Mutating a minibinder against a SiaC family regulatory phosphoprotein

The target was a SiaC family regulatory phosphoprotein domain-containing protein from Pseudomonadota, possibly just one domain of it.

Target sequence: MTDIYIPATSDTPEINFKFSSNTLSMSGEAYPENGVEFFRPILRQLQSHLTSLNGDAIEFNFQLTYFNSVSTKIFFSMFELLNEYAKAHPNCVLLNWHHDEDDDTILELGQDIQEDFTWIDFNAVVLA

Its site combined a loop at Tyr66 to Asn68, the helix that followed through Phe76, and an acidic stretch from Asp102 to Asp116. An 88-residue minibinder lay against it, mainly using two helices.

Starting binder: HVTEKDADNIVKRLKFLTRILSEQLREAAKDPDEPIDPQEHRFFLKQLKRAIPKIKAMIKEADDPEALARMREILAHSRAFLAKLEAQ

A model of the two together, with the target as the first chain:
């Protein structure tokens, strides 16, 4: 599976999915005008990559500071795929949830995600 | 007991939750082939429902008039929005 790198724009995040090392990251802000078109190929490749694995460990770095509902729809699809992989392969998915020290809204969202996607190992990280 | 930062955080959280839920409804209305994901909708709706009693408790403990005004305003908006959602 070929690694994906998409640089950030004013309304789309940086995507750095290093499938070769199972280290995945999204950073910045996500409110693309055509979010389904931007995210669908990325989601499809993530699904294909997970199907090819057999218990290899995955690290996902979530570093978004602002996003819209179309983006959250995609994020939930990604977390569902990761959670199903983690259910089949316990302790193989680490989600690093990055948040600003002074803004608890993103942190609390991450804690809510942790409650609903229980097979994923969750780690809250303060953005430097 | 309730700091300016605590009030800012809960106000921001309620604004975020109502924004996401409003956007879900708007996007679903625009495209009948892309309905609201029920699991995602329930997730955010649950968080909104949990936040309302929390801010009510914070209002009872707050002393600062500006913090109280902001919290009361967003509480009123959030309760009206929730009532609209549940009437459907």
């Amino acid at each position: 599976m070929t690694d994906i790198y998409i640089p950030a724009t004013s309304d789309t995040p940086e995507i750095n999915f290093k499938f070769s090392s199972n280290t995945l990251s999204m950073s910045g802000e996500a409110y693309p005008e055509n979010g389904v078109e931007f995210f669908r190929p990325i989601l499809r490749q993530l699904q294909s990559h997970l199907t090819s694995l057999n218990g290899d460990a995955i690290e996902f770095n979530f570093q978004l500071t602002y996003f819209n509902s179309v983006s959250t729809k995609i994020f939930f699809s990604m977390f569902e795929l990761l959670n199903e992989y983690a259910k089949a392969h316990p302790n193989c998915v680490l989600l690093n949830w990055h948040h600003d020290e002074d803004d608890d809204t993103i942190l609390e969202l991450g804690q809510d995600i942790q409650e609903d996607f229980t097979w994923i190992d969750f780690n809250a990280v303060v953005l430097a | 007991h309730v700091t300016e930062k605590d009030a800012d955080n809960i106000v921001k959280r309620l604004k975020f939750l109502t924004r996401i839920l409003s956007e879900q409804l708007r996007e679903a209305a625009k495209d009948p082939d892309e309905p609201i994901d029920p699991q995602e909708h329930r997730f955010f709706l649950k968080q909104l429902k949990r936040a309302i009693p929390k801010i009510k408790a914070m209002i009872k403990e707050a002393d600062d008039p500006e913090a109280l005004a902001r919290m009361r305003e967003i509480l009123a908006h959030s309760r009206a929005f929730l009532a609209k959602l549940e009437a459907q």

Binding effects were judged from predicted complexes, so structures and outcomes alike were computed, not measured. All mutations were on the binder, each set made on the best design so far.

1. E27S+E40D+F44L shortened Glu27, which touched target Val70, and two helix 2 residues. Glu40 and Phe44 both packed against target Thr72 and Phe76, with Glu40 also hydrogen bonding to Thr72 and the Lys73 backbone. This mutant was predicted to underperform the starting design. No reliable pose emerged, and the shorter side chains may have underfilled this patch.

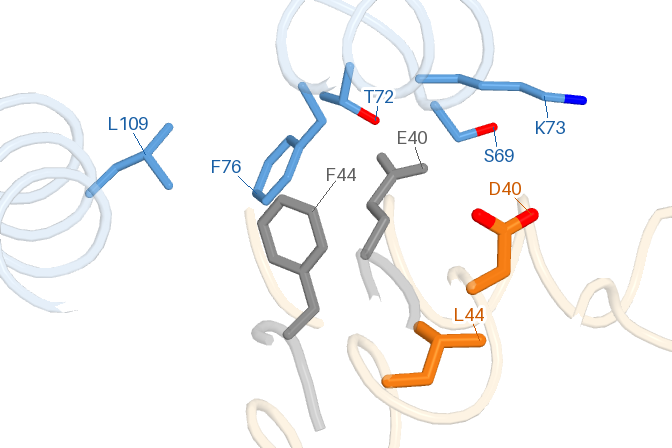
E40D+F44L overlaid on the starting pose near target Thr72, Lys73 and Phe76, with old side chains gray, new ones orange and target residues blue. Dashes in these pictures mark polar contacts in a single prediction; a bond that most other predictions lack is treated as absent in the text.

2. F16S+I20A changed helix 1, where Phe16 rested on target Phe67, Thr105 and Leu109, and Ile20 on Asn68 and Ser69. The binder's predicted hold on the target was weaker. The complex could not be modelled with confidence, plausibly because serine and alanine offer so little nonpolar surface.

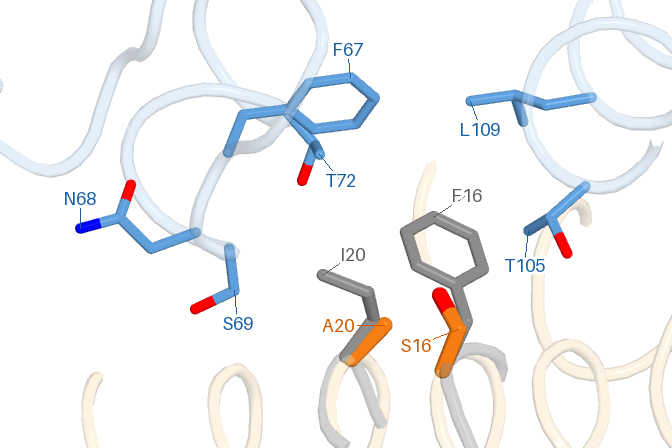
F16S+I20A overlaid on the starting pose near target Phe67, Asn68, Ser69 and Leu109.

3. E23R+F43M replaced Glu23, hydrogen bonded to the target's Ser69 backbone, and Phe43, which lay across target Phe76, Leu109, Asp112, Ile113 and Asp116. Predicted binding went down, and the pose was uncertain. Arginine cannot accept a hydrogen bond as glutamate does, though the two mutations' effects could not be separated.

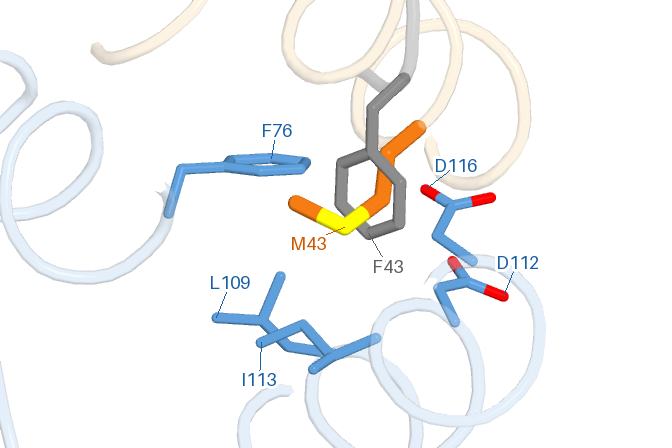
F43M beside target Phe76, Leu109 and Ile113.

4. F16N+E23K+Q39K altered the Phe16 contact with target Phe67 and the Glu23 bond to Ser69, along with Gln39, which only grazed target Glu80 and Phe117. The set was a predicted loss for binding. With no dependable pose, I could only suspect that asparagine suited the hydrophobic patch poorly and lysine could not replace the glutamate.

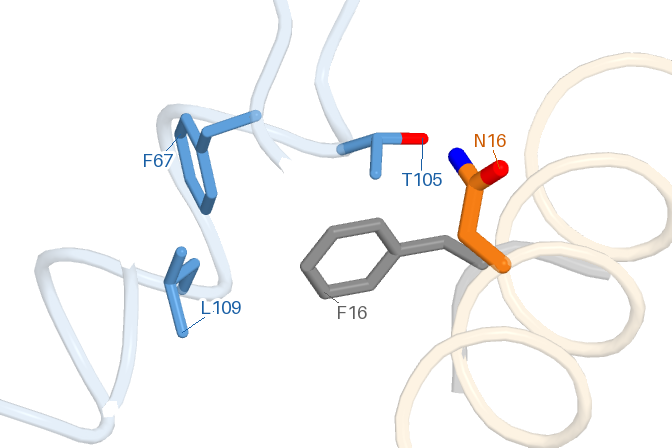
F16N overlaid on the starting pose near target Phe67, Thr105 and Leu109.

5. K5H+E23N+K46N replaced Glu23 by target Ser69, plus Lys5 and Lys46, which formed salt bridges to target Asp102 and Asp116 respectively. These mutations compromised predicted affinity and left the binder's placement unclear. Giving up positive charge opposite an acidic surface may have contributed.

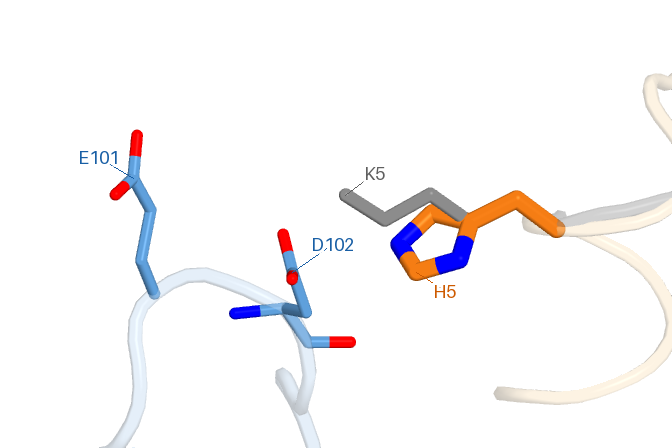
K5H overlaid on the starting pose near target Glu101 and Asp102.

6. K5R+N9Q+R13L ran along helix 1: Lys5 paired with target Asp102, Asn9 touched Asp104, and Arg13 bridged to Glu108 and Asp112. This mutant was computed to underperform the starting design. It gave no trustworthy pose. Leucine may have been a poor fit among carboxylates, having neither charge nor hydrogen-bonding groups.

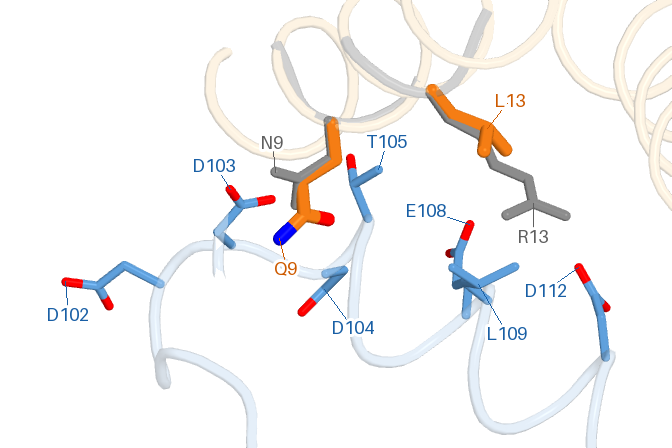
N9Q+R13L overlaid on the starting pose near target Asp104, Thr105, Glu108 and Asp112.

7. K5R+R13L+F43V changed the same Lys5 and Arg13 salt-bridge partners, plus the Phe43 ring against target Phe76 and Leu109. The modelled hold was weaker, again without a settled pose. Leucine at 13 remained a suspect, and valine may have been too short at 43.

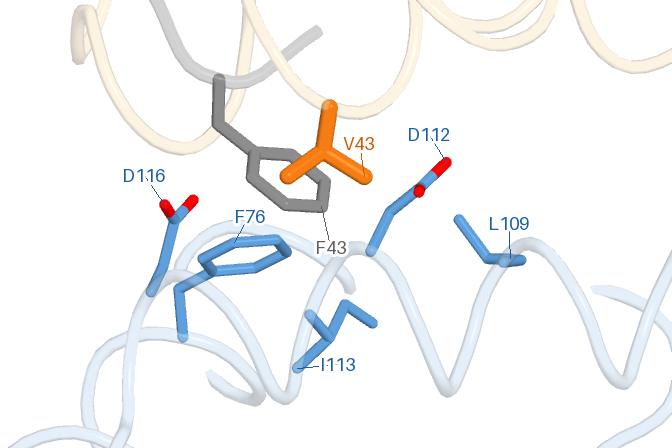
F43V beside target Phe76, Leu109 and Ile113.

8. K5R+K54R swapped the lysines paired with target Asp102 and Glu108, respectively, for arginines. Predicted binding went up sharply, and this became the best design so far. Arg5 still touched Asp102, but now formed a salt bridge with target Asp104 and a hydrogen bond to the Glu101 backbone, while Arg54 kept the Glu108 bridge. Binder Glu23 and Glu34 also gained packing against target Asn68 and Val36, respectively. Arginine's reach and extra hydrogen-bond donors probably suited this acidic surface, though neither mutation was tested alone.

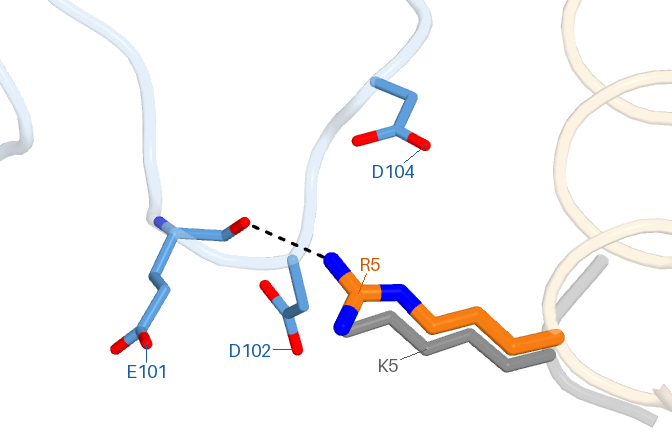
K5R beside target Glu101, Asp102 and Asp104.

9. K12T+R13N+E34Y replaced Lys12, which just brushed target Thr105, Arg13, paired with Glu108 and Asp112, and the binder's loop residue Glu34, which touched target Val36 and bridged to target Arg40 and Lys73. This was a large predicted loss against the double-arginine design. The mutant removed side chains that had made salt bridges, but without a credible pose the cause stayed open.

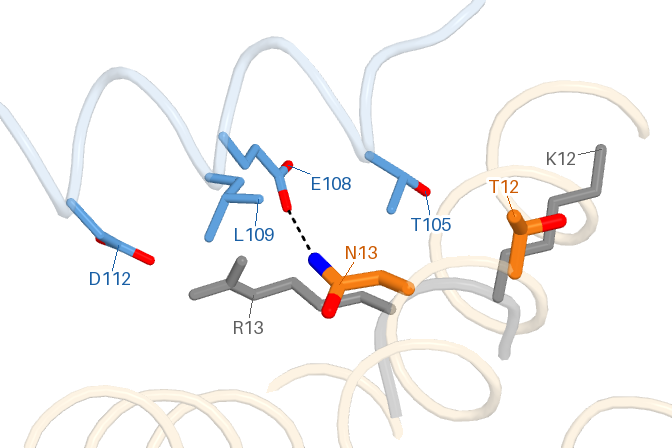
K12T+R13N beside target Thr105, Glu108 and Asp112.

10. E23D+E34A+F43V trimmed Glu23 at target Asn68 and Ser69, Glu34 at target Val36, Arg40 and Lys73, and Phe43 at target Phe76 and its neighbours. These mutations severely compromised predicted affinity. No convincing pose was found. Aspartate kept the charge at 23 but may have lacked the reach, and the other truncations could have added to the cost.

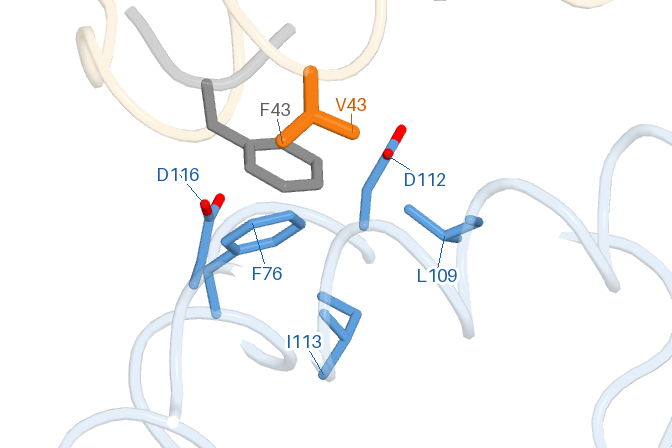
F43V with target Phe76, Leu109, Asp112 and Ile113.

11. N9Q+F43I lengthened Asn9, now hydrogen bonded to target Asp104, and removed the Phe43 ring from the patch around target Phe76. This mutant was predicted to underperform the best design so far by a wide margin. Gln9 only skimmed target Asp102 and Asp103, and Ile43 kept Phe76, Asp112 and Asp116 but lost Leu109 and Ile113. Binder Arg5 lost its bonds to Glu101 and Asp104, and Arg13 its bridge to Asp112. New contacts, including a bridge from binder Arg42 to target Asp116, apparently did not compensate.

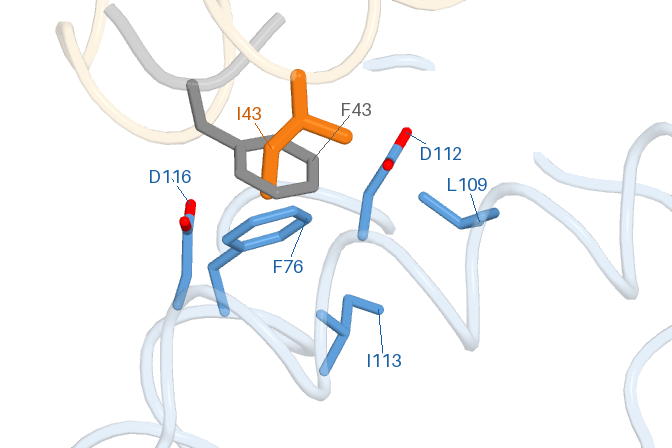
F43I beside target Phe76, Leu109, Ile113 and Asp116.

12. E40V+F43I+Q47M changed successive turns of helix 2: Glu40 at target Thr72, Lys73 and Phe76, Phe43 at Phe76 and Leu109 among others, and Gln47 at Asp112. The predicted hold was stronger, and all three were carried forward with the arginines. Val40 kept the glutamate's packing without its hydrogen bonds, Ile43 touched Phe76 and Asp112, and Met47 reached Glu108 and Leu109. On helix 1, Arg13 gained a hydrogen bond to target Thr105, Asn9 switched from Asp104 to the Asp102 backbone, and Arg5 let go of Glu101 and Asp104. Met47 may have covered the Leu109 surface that Ile43 left bare, which would help explain the contrast with mutant 11.

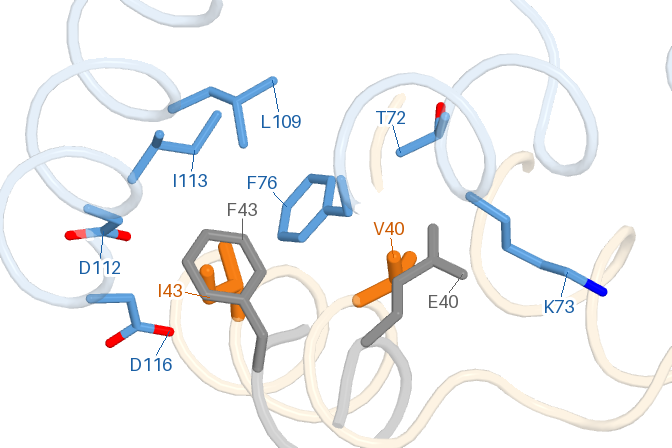
E40V+F43I beside target Thr72, Lys73, Phe76 and Leu109.

13. N9Q+R13T+S22G replaced Asn9, bonded to the target's Asp102 backbone, Arg13, which engaged Thr105 and Glu108, and Ser22, which had no consistent contact. Predicted binding was about flat against mutant 12, which remained the best design so far. Gln9 bonded to the Asp102 and Asp104 backbones, Thr13 hydrogen bonded to Thr105, and Gly22 made no lasting contact. These bonds may have offset losing the Glu108 bridge and the contact between binder Ile43 and target Asp112.

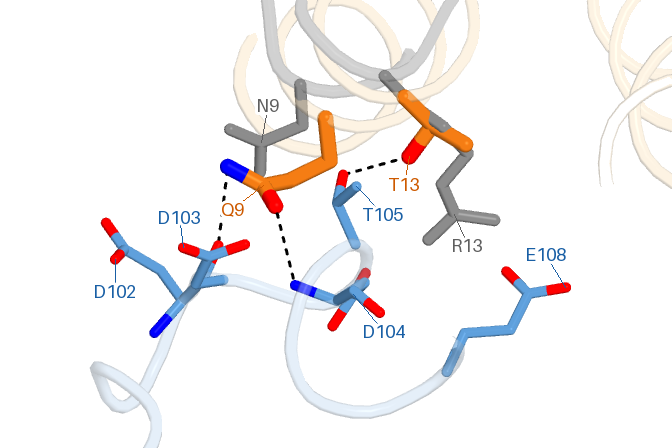
N9Q+R13T beside target Asp102, Asp104, Thr105 and Glu108.

14. N9Q+R13T+K15Q again changed Asn9 at target Asp102 and Arg13 at Thr105 and Glu108, this time with Lys15, which had no regular target partner. The set was roughly binding-neutral in the prediction and was not kept. Gln15 stayed clear, Thr13 held Thr105, and Gln9 only brushed Asp102 through Thr105, suggesting that its backbone bonds mattered little here.

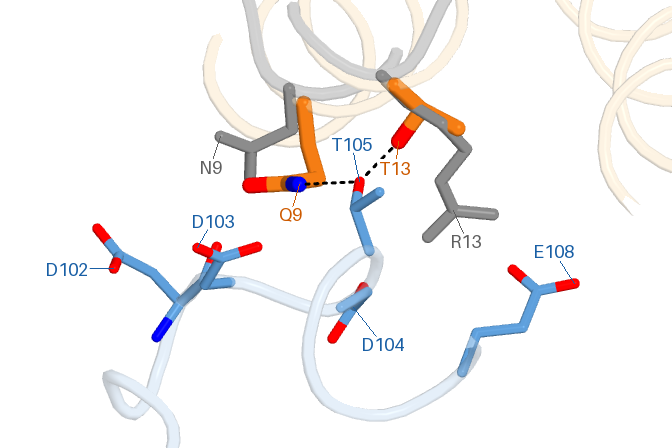
N9Q+R13T with target Asp102, Asp103, Asp104 and Thr105.

15. N9Q+R13T+E34L combined those changes opposite target Asp102, Thr105 and Glu108 with removal of Glu34, which bridged to target Lys73. The mutations largely spared predicted affinity and were not carried forward. Gln9 bonded to the Asp102 and Asp104 backbones, Thr13 held Thr105, and Ile43 lost Asp112. Leu34 settled against target Val70 while binder Glu27 took over the Lys73 bridge, which probably cushioned the change.

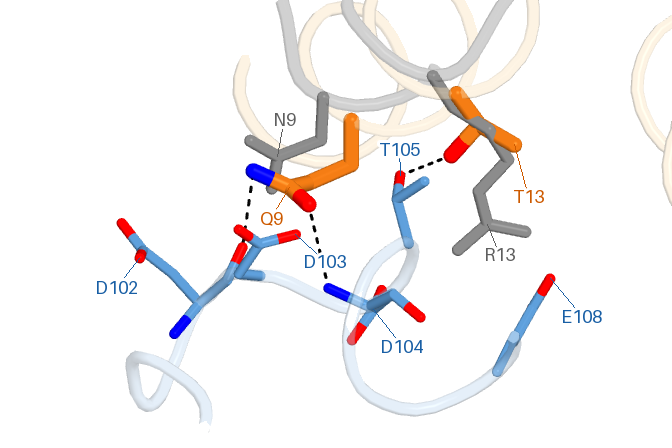
N9Q+R13T near target Asp102, Asp104 and Thr105.

16. R13T+L45M replaced Arg13 at target Thr105 and Glu108, and Leu45, which had no persistent target contact. This mutant was predicted to roughly match the best design so far and was not kept. Thr13 retained Thr105 and Met45 stayed off the target. Binder Glu34 gained a backbone hydrogen bond with target Lys73, while Arg5 lost its Asp102 bridge. The Arg13 salt bridge therefore seemed dispensable in this background.

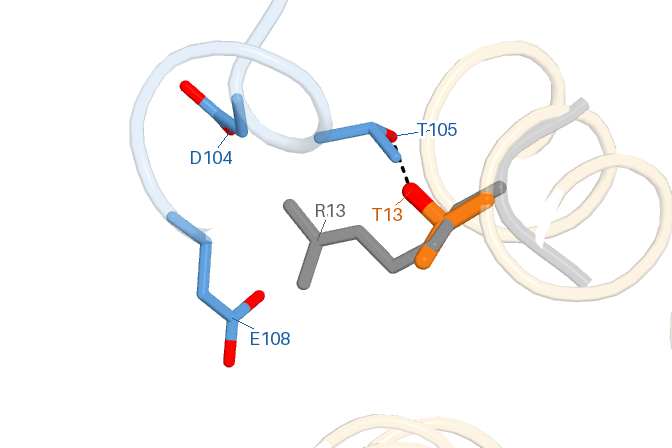
R13T beside target Asp104, Thr105 and Glu108.

The overall best was mutant 12, carrying K5R+E40V+F43I+Q47M+K54R. It was predicted to bind far better than the start, with a confidently modelled interface.

Final binder: HVTERDADNIVKRLKFLTRILSEQLREAAKDPDEPIDPQVHRIFLKMLKRAIPRIKAMIKEADDPEALARMREILAHSRAFLAKLEAQ

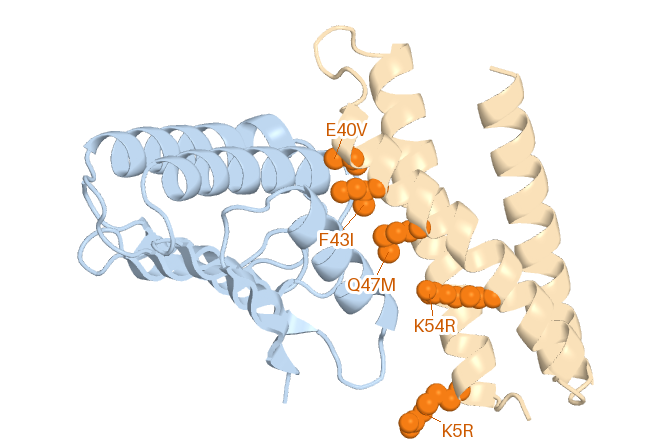
The final complex, with the target pale blue, the binder pale orange and side chains that differ from the start as orange spheres.

Taken together, the predictions favored a nonpolar core with positive charges around it. Binder Val40, Ile43, Phe44 and Met47 covered target Thr72, Phe76 and Leu109, while Phe16 and Ile20 covered Phe67 to Ser69. Arginines at binder positions 5 and 54 faced target Asp102 and Glu108, and binder Arg42, Lys46 and Arg50 met the rest of the acidic helix. Position 13 did about equally well with arginine or threonine, both hydrogen bonding to target Thr105, and position 34 tolerated leucine with Glu27 available to pair with target Lys73.

The predictions argued against small or polar residues at 16, replacing Glu23 at the target's Ser69 backbone, leucine or asparagine at 13, and shrinking Phe43 without other cover for target Leu109. Every mutant changed several residues, so these preferences were inferred from combinations.